# Mutational analysis of a minibinder against a NifU family protein

The target is a bacterial NifU family protein.

Target sequence: MRLFRRRPDPEPLDELSESVKAAVDSIGPYARSHGGAIEFVSVEGRIARVRLKGACKGCPMSDITLRLALEKEMKNRELPIDKVEAV

Starting binder sequence: SPEEAAKRAMLRISARFNPNPFYIELVRSLLEDTPPKELVERFLEYAVEWYEKRGRRGKAERVRRILEEVRRSGDYGEIVRLYERLAEILSQ

Here is the predicted structure of the unmutated complex.
Amino acid sequence: MRLFRRRPDPEPLDELSESVKAAVDSIGPYARSHGGAIEFVSVEGRIARVRLKGACKGCPMSDITLRLALEKEMKNRELPIDKVEAV
Amino acid sequence: SPEEAAKRAMLRISARFNPNPFYIELVRSLLEDTPPKELVERFLEYAVEWYEKRGRRGKAERVRRILEEVRRSGDYGEIVRLYERLAEILSQ
Repeated sequence: MRLFRRRPDPEPLDELSESVKAAVDSIGPYARSHGGAIEFVSVEGRIARVRLKGACKGCPMSDITLRLALEKEMKNRELPIDKVEAV
Repeated sequence: SPEEAAKRAMLRISARFNPNPFYIELVRSLLEDTPPKELVERFLEYAVEWYEKRGRRGKAERVRRILEEVRRSGDYGEIVRLYERLAEILSQ
């Protein structure tokens, strides 16, 4: 009998959230190559929430363009997401 | 075509205000699947949100007025000029 569990895993994301995180992660290396970073935060209803870091954070052109590009990616993946919001 | 000319003009404007190749490629990709008017509307909507979230009411109001102009427009030349006005605001 094992008296101890393995280290607790983080709470699992639901299936939609996993798919959305994968879409966000697909852009991650690209953002990092340009001095920025983008991280998945959550899905609430039909809104995906992300966090922008580095060069992407304080630049409205980068922020807007990245969010729109992610929305396109989610449409391409047929995910039920209408909007990407930066937190 | 007038639509393709508008797309090329939008890319030239984008590169003038932000020459980063990553940014330009993202804009090009968006234009492949999105009509110019629709894309400019989305840029303006998000720009209003960006400025409002940061308390930049004067810029948010300027951007909102441009959005209203784009919504009423069906002319590619006018839409491109309105995109240029947005890019100027965003670059300040």

All structures and outcomes described here are computed predictions, not laboratory measurements.

## Helix 3 and the charged patch of the target

The first mutant changes binder Phe22 to Ile and Tyr46 to Asp, and its predicted affinity is lower. Ile22 keeps target Tyr30 and reaches Ser33 but gives up Ala31, His34 and Leu66. Tyr46 lies across target Ile64, Arg67, Leu68 and Lys83 and hydrogen-bonds to Glu71, whereas Asp46 only touches Ile64 and pairs with Arg67. Either mutation could be responsible. The parent sequence, meaning the best design so far, remains the starting one.

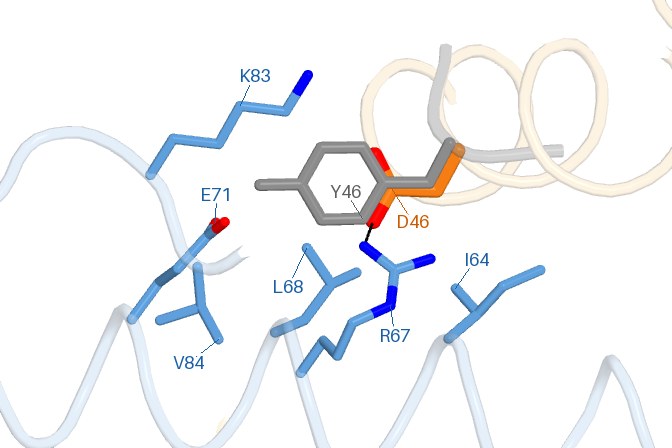
Tyr46 to Asp, with the old side chain in gray, the new one in orange and target residues, including Ile64, Arg67 and Glu71, in blue. The close-ups each come from a single predicted structure, whose polar contacts are dashed; a bond that most other predictions lack is treated as absent in the text.

Mutating binder Glu49 to Pro is disfavored by the calculation. Glu49, in helix 3, forms salt bridges with target Arg67 and Lys83, while proline makes no lasting contact. The lost charge pairing is a likely cause, although proline can also distort a helix.

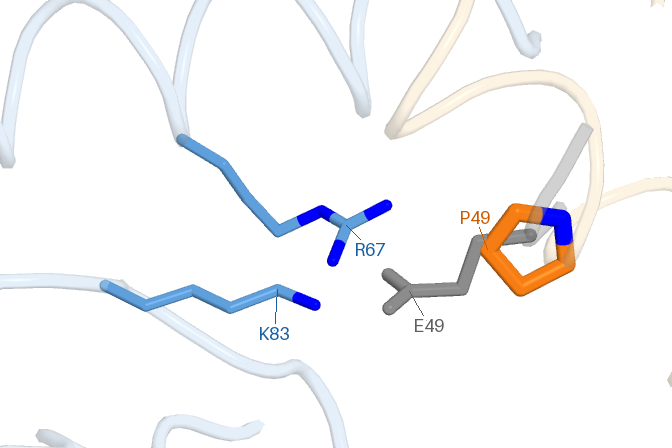
Glu49 to Pro, with target Arg67 and Lys83.

Changing binder Glu49 to Lys is also expected to give a weaker binder. Lysine finds no stable partner, and binder Asn18 and Tyr23 lose touch with target Met61. Because lysine suits a helix well, the result suggests that the negative charge facing target Arg67 and Lys83 matters in itself.

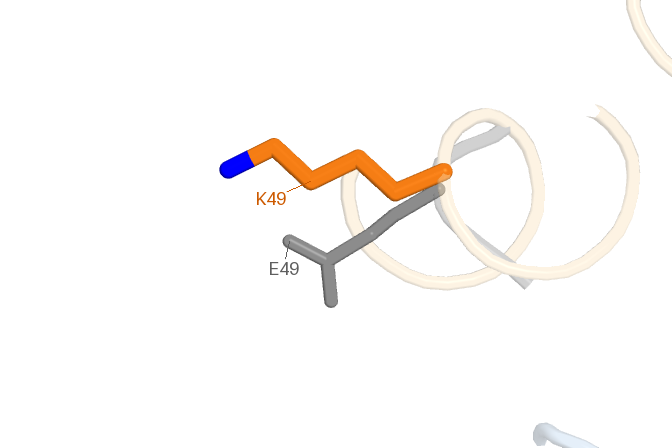
Glu49 to Lys, with the old binder laid onto the new pose and no target residue near enough to draw.

The mutation of binder Arg42 to Asn is predicted to be tolerated. Asparagine still rests against target Leu68 but loses the salt bridge to Glu71, which therefore appears dispensable here. Like every mutant that brings no gain, this one is not carried forward.

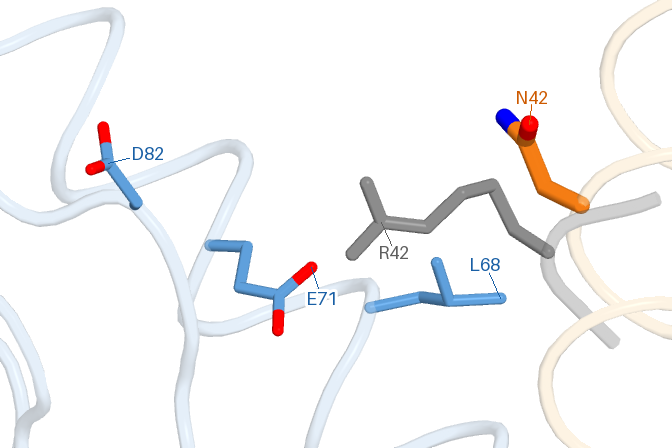
Arg42 to Asn, with target Leu68, Glu71 and Asp82.

In a binder loop, Arg56 to Glu leaves predicted affinity about the same. Neither side chain engages the target consistently, which probably explains why the charge can be reversed. Nearby, binder Trp50 gains contact with target Cys59 and loses its hydrogen bond to Asp63.

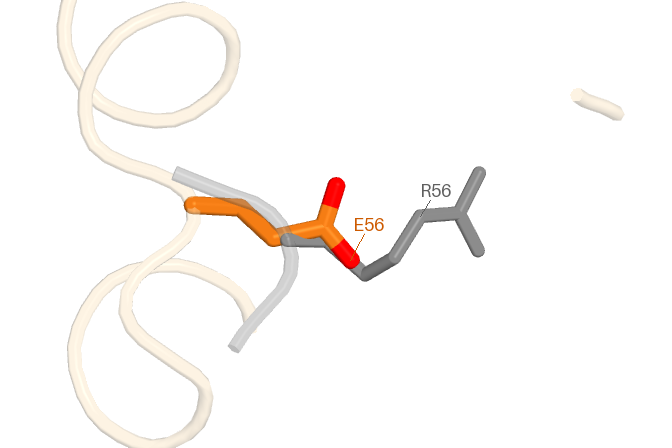
Arg56 to Glu, with no target residue near enough to draw.

## The target surface from Pro60 to Lys72

With binder Leu30 mutated to Glu, predicted affinity is lower. Leu30, in helix 2, sits against target Leu68 and Lys72. Glutamate keeps only the Lys72 contact and forms no salt bridge there, despite the opposite charges. The position seems to need a nonpolar side chain that covers target Leu68.

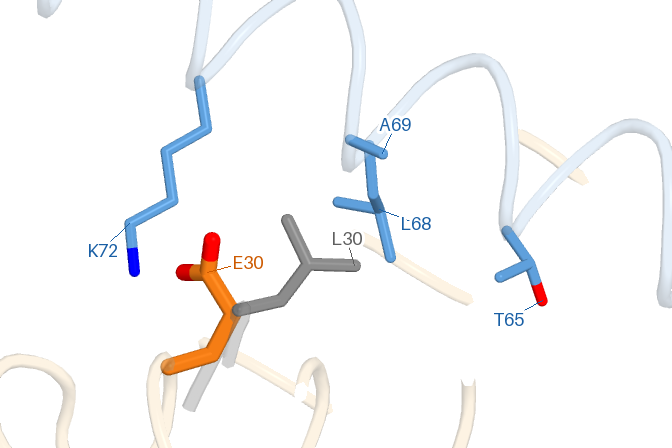
Leu30 to Glu, with target Thr65, Leu68, Ala69 and Lys72.

Binder Leu30 to Met, combined with Leu90 to Phe, is neither favored nor disfavored by the calculation. Met30 keeps target Leu68 and exchanges Lys72 for Ala69. Phe90, in helix 5, covers target Pro60, Met61 and Ile64 as leucine does. Both sites appear to accept another hydrophobic residue.

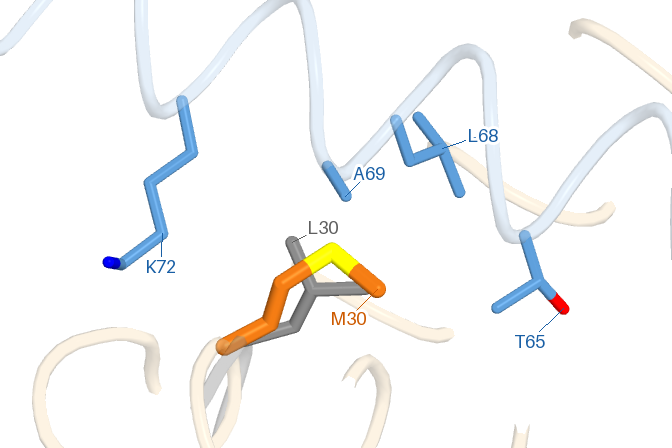
Leu30 to Met, with target Thr65, Leu68, Ala69 and Lys72.

The mutant carrying binder Val27 to Leu and Leu90 to Asn is expected to be a much weaker binder. Residue 27 only grazes target Thr65 in either form. Asn90 abandons target Pro60, Met61 and Ile64, and the binder shifts on the target. A small polar amide is a poor match for that nonpolar patch and is the likelier cause, though the mutations are not tested separately.

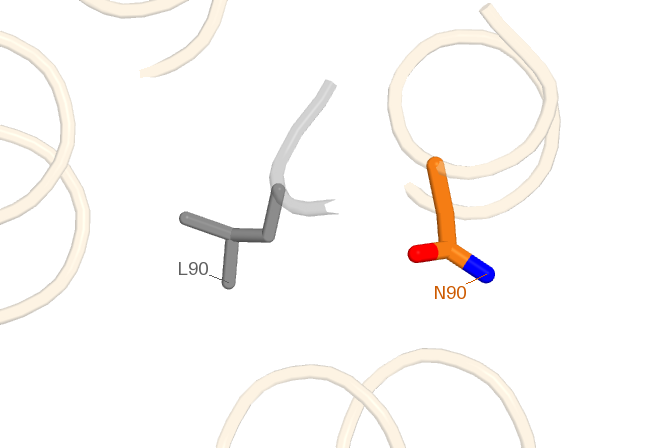
Leu90 to Asn, with the old binder laid onto the new pose and no target residue near enough to draw.

Binder Tyr46 to Phe, together with Lys53 to Tyr, is predicted to be severely damaging. Phe46 preserves most of the ring's packing but loses target Lys83 and, lacking a hydroxyl, the hydrogen bond to Glu71. Tyr53 gives up the lysine's hydrogen bond to the backbone of target Ala86 and merely brushes Val87. These polar links seem important, but their separate shares are unknown.

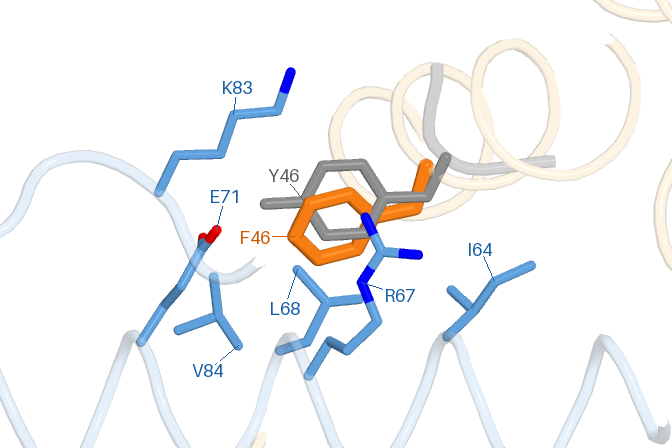
Tyr46 to Phe, with target residues including Ile64, Arg67, Glu71 and Lys83.

## Helix 2 and the preceding loop

Mutating binder Asn18 to Met and Leu30 to Ile gives a higher predicted affinity. Asn18 touches only target Met61, whereas the longer, nonpolar methionine also reaches His34 and Ser62. Ile30 adds target Ala69 to Leu68 and Lys72. Binder Asn20 now hydrogen-bonds to target Ser33, and binder Phe22 meets that serine while leaving Ala31, His34 and Leu66. Neither mutation can be credited alone, and both enter the parent sequence.

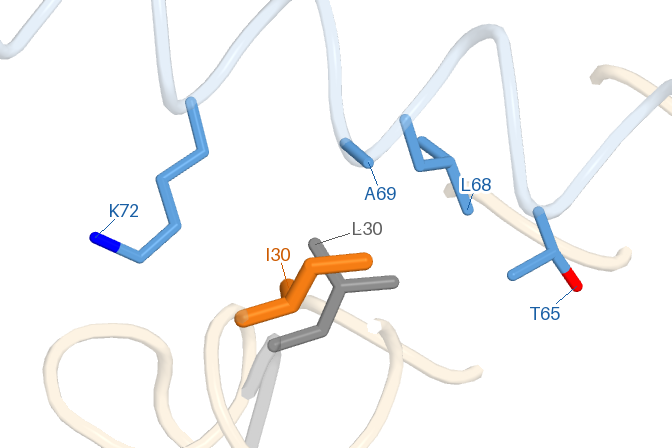
Leu30 to Ile, with target Thr65, Leu68, Ala69 and Lys72.

On this parent sequence, binder Ile30 to Leu with Phe43 to Leu is strongly disfavored by the calculation. Leu30 loses target Ala69, and Leu43 keeps Ile64 and Leu68 but no longer reaches Thr65. Hydrogen bonds from binder Asn20 to the target Ser33 side chain and from binder Trp50 to target Asp63 also disappear. Since Leu30 is accommodated in the starting design, suspicion falls on residue 43, without proof.

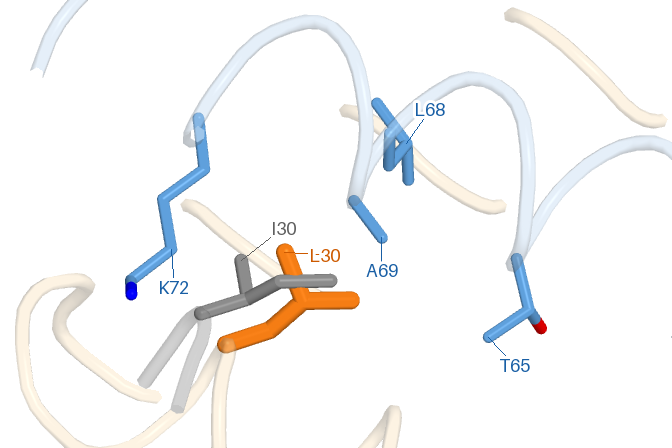
Ile30 to Leu, with target Thr65, Leu68, Ala69 and Lys72.

The single mutation of binder Phe22 to Tyr is predicted to be advantageous, and it joins the parent sequence. Both rings lie against target Tyr30 and Ser33, so the contacts do not explain the gain. A hydroxyl may suit this fairly polar surface, but no new hydrogen bond is seen.

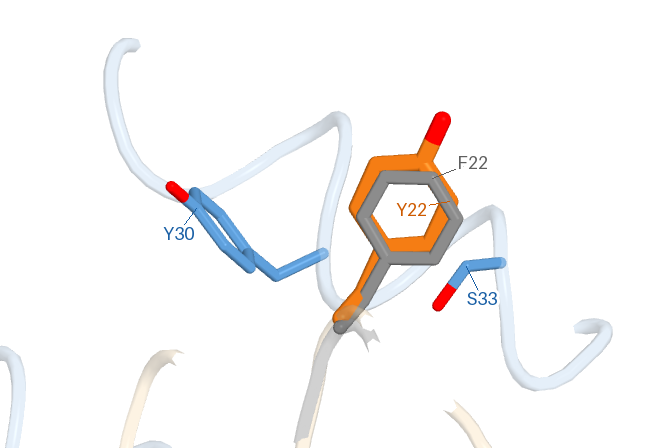
Phe22 to Tyr, with target Tyr30 and Ser33.

When binder Tyr23 is mutated to Ile and Leu26 to Gly, predicted affinity is far lower. In the parent sequence, Tyr23 nestles among target Tyr30, His34, Thr65 and Leu66 and hydrogen-bonds to Ser62, while Leu26 covers target Ile27, Tyr30, Thr65 and Ala69. Ile23 reaches only target Met61, and Gly26 hardly meets the surface. The combined loss of packing is the probable cause, and glycine may also loosen helix 2.

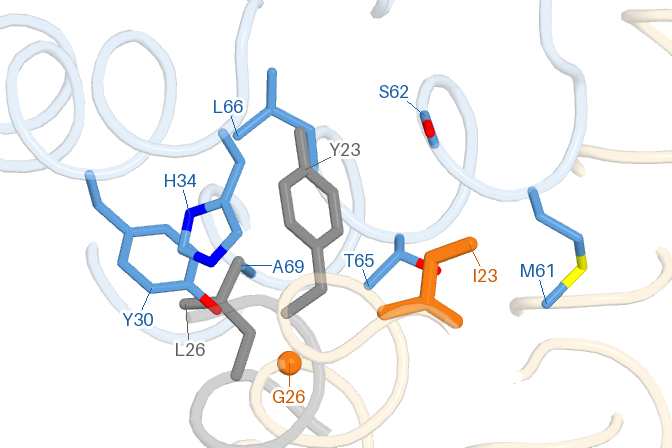
Tyr23 to Ile and Leu26 to Gly, with target residues including Tyr30, His34, Met61, Ser62 and Thr65.

## Charge pairing around target Arg67

Binder Tyr46 to Lys with Leu90 to Phe leaves predicted affinity essentially unchanged. Lys46 runs along target Ile64, Arg67 and Leu68 and replaces the hydrogen bond to Glu71 with a salt bridge, although it brings a like charge near Arg67. Phe90 again keeps the leucine's contacts. Tyrosine and lysine can both bond to target Glu71, unlike the aspartate and phenylalanine tried earlier, which suggests that this link matters at position 46.

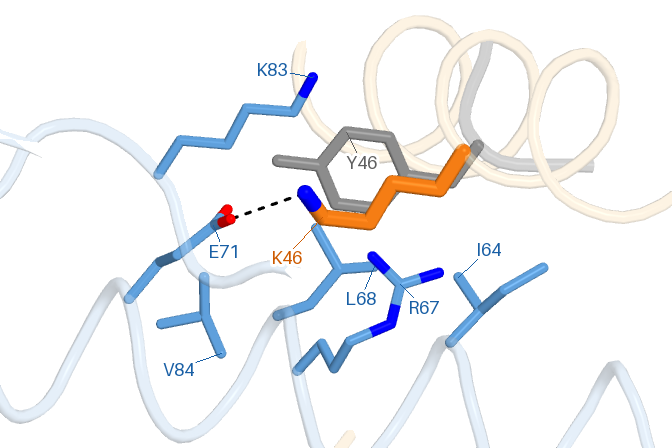
Tyr46 to Lys, with target residues including Ile64, Arg67, Leu68 and Glu71.

The mutant with binder Glu49 to Asp and Arg54 to Lys is expected to be a weaker binder. The shorter Asp49 still pairs with target Arg67 but not with Lys83. Arg54 only skims target Lys57 and Asp63, and Lys54 skims Lys57 alone. Reach as well as charge may therefore count at position 49, although an effect of residue 54 cannot be excluded.

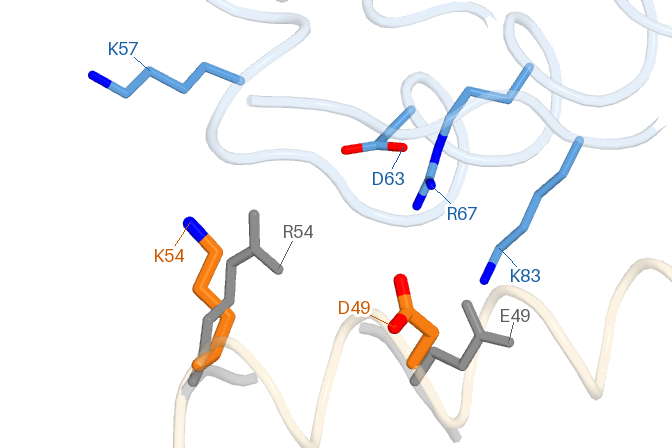
Glu49 to Asp and Arg54 to Lys, with target Lys57, Asp63, Arg67 and Lys83.

## Packing around target Met61 and Ile64

Binder Ser14 to Phe with Ile30 to Leu is favored by the calculation, and both mutations pass into the parent sequence. Ser14, in helix 1, has no persistent partner, but Phe14 settles onto target Met61, as does binder Phe17. Leu30 keeps target Leu68 and trades Ala69 for Lys72, to which binder Ser29 gains a hydrogen bond. Aromatic rings pack well against methionine, making Phe14 a plausible source of the gain, though it is not tested alone.

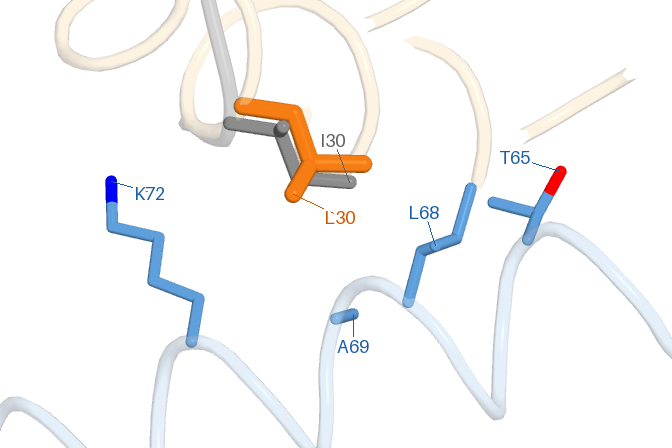
Ile30 to Leu, with target Thr65, Leu68, Ala69 and Lys72.

Mutating binder Phe43 to Met is predicted to be tolerated. The ring contacts target Ile64 and Leu68, and methionine keeps only Ile64. An aromatic residue thus seems unnecessary in this parent sequence. The contacts do not explain why this mutant fares so differently from the earlier one containing Leu43.

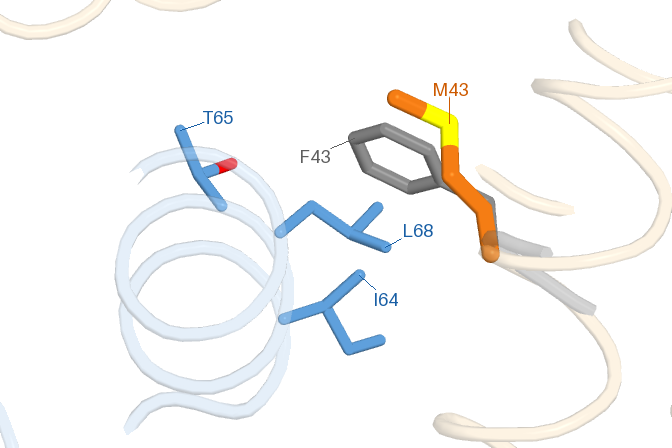
Phe43 to Met, with target Ile64, Thr65 and Leu68.

Binder Ser29 to Arg with Trp50 to Phe makes little difference to predicted affinity. Residue 29 moves its hydrogen bonding from target Lys72 to Tyr30. Phe50 loses target Gly58 but stays against Cys59, Pro60 and Asp63. A smaller ring appears sufficient, unless the two mutations offset each other.

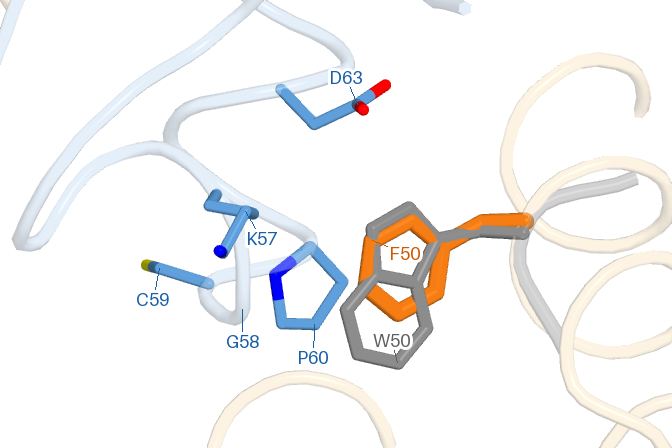
Trp50 to Phe, with target Lys57, Gly58, Cys59, Pro60 and Asp63.

Binder Phe14 to Leu with Tyr23 to Trp is predicted to be damaging. Leu14 scarcely reaches target Met61, and binder Phe17 loses that contact too. Trp23 retains target His34, Ser62, Thr65 and Leu66 but lacks the Tyr30 contact and the hydrogen bond to Ser62. Either set of losses could account for the result.

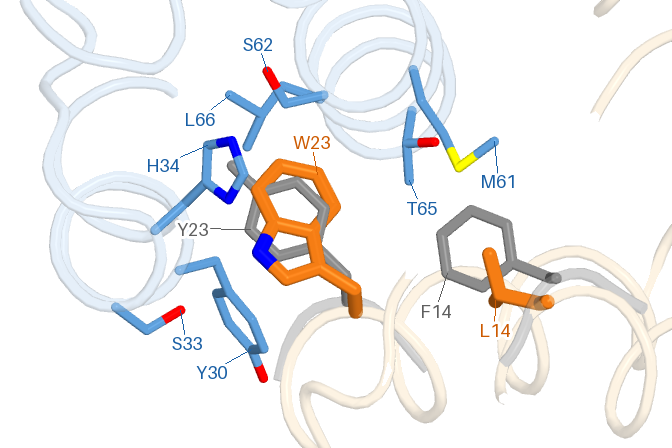
Tyr23 to Trp and Phe14 to Leu, with target residues including Tyr30, His34, Met61 and Ser62.

## The interface as a whole

The best design differs from the start by Ser14 to Phe, Asn18 to Met and Phe22 to Tyr, with position 30 back at leucine. It is expected to be a much stronger binder than the starting design, and its interface is predicted with confidence.

Final binder sequence: SPEEAAKRAMLRIFARFMPNPYYIELVRSLLEDTPPKELVERFLEYAVEWYEKRGRRGKAERVRRILEEVRRSGDYGEIVRLYERLAEILSQ

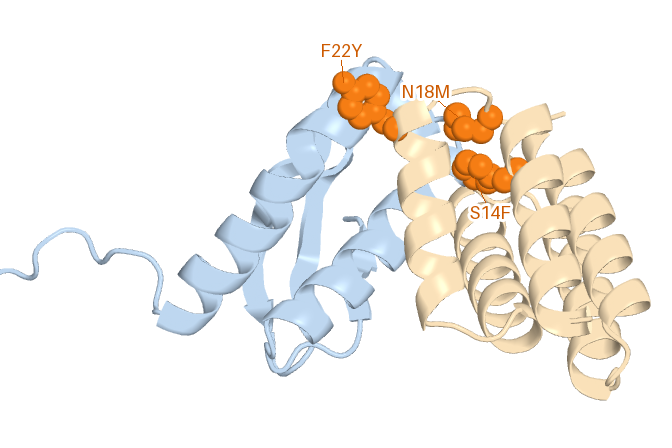
The final complex, with the target in pale blue, the binder in pale orange and side chains that differ from the start as orange spheres.

The predictions favor a binder that covers the target's nonpolar surface with sizeable hydrophobic side chains. Binder Phe14, Phe17 and Met18 gather around target Met61, and leucine or phenylalanine at position 90 covers target Pro60, Met61 and Ile64. On helix 2, Tyr22 lies against target Tyr30 and Ser33, Tyr23 and Leu26 span target Tyr30 and Thr65, and a nonpolar residue 30 covers target Leu68. Position 43 accepts phenylalanine or methionine, and position 50 tryptophan or phenylalanine.

Around this core, the calculations favor specific polar partners: Tyr23 for target Ser62, tyrosine or lysine at 46 for target Glu71, glutamate at 49 for target Arg67 and Lys83, and possibly Lys53 for the backbone of target Ala86. Single mutants argue against glutamate at binder position 30 and proline or lysine at 49. Paired mutations argue, less directly, against a small polar residue at 90, a shorter acid at 49, a residue 46 that cannot bond to target Glu71, and loss of bulk at 23 and 26.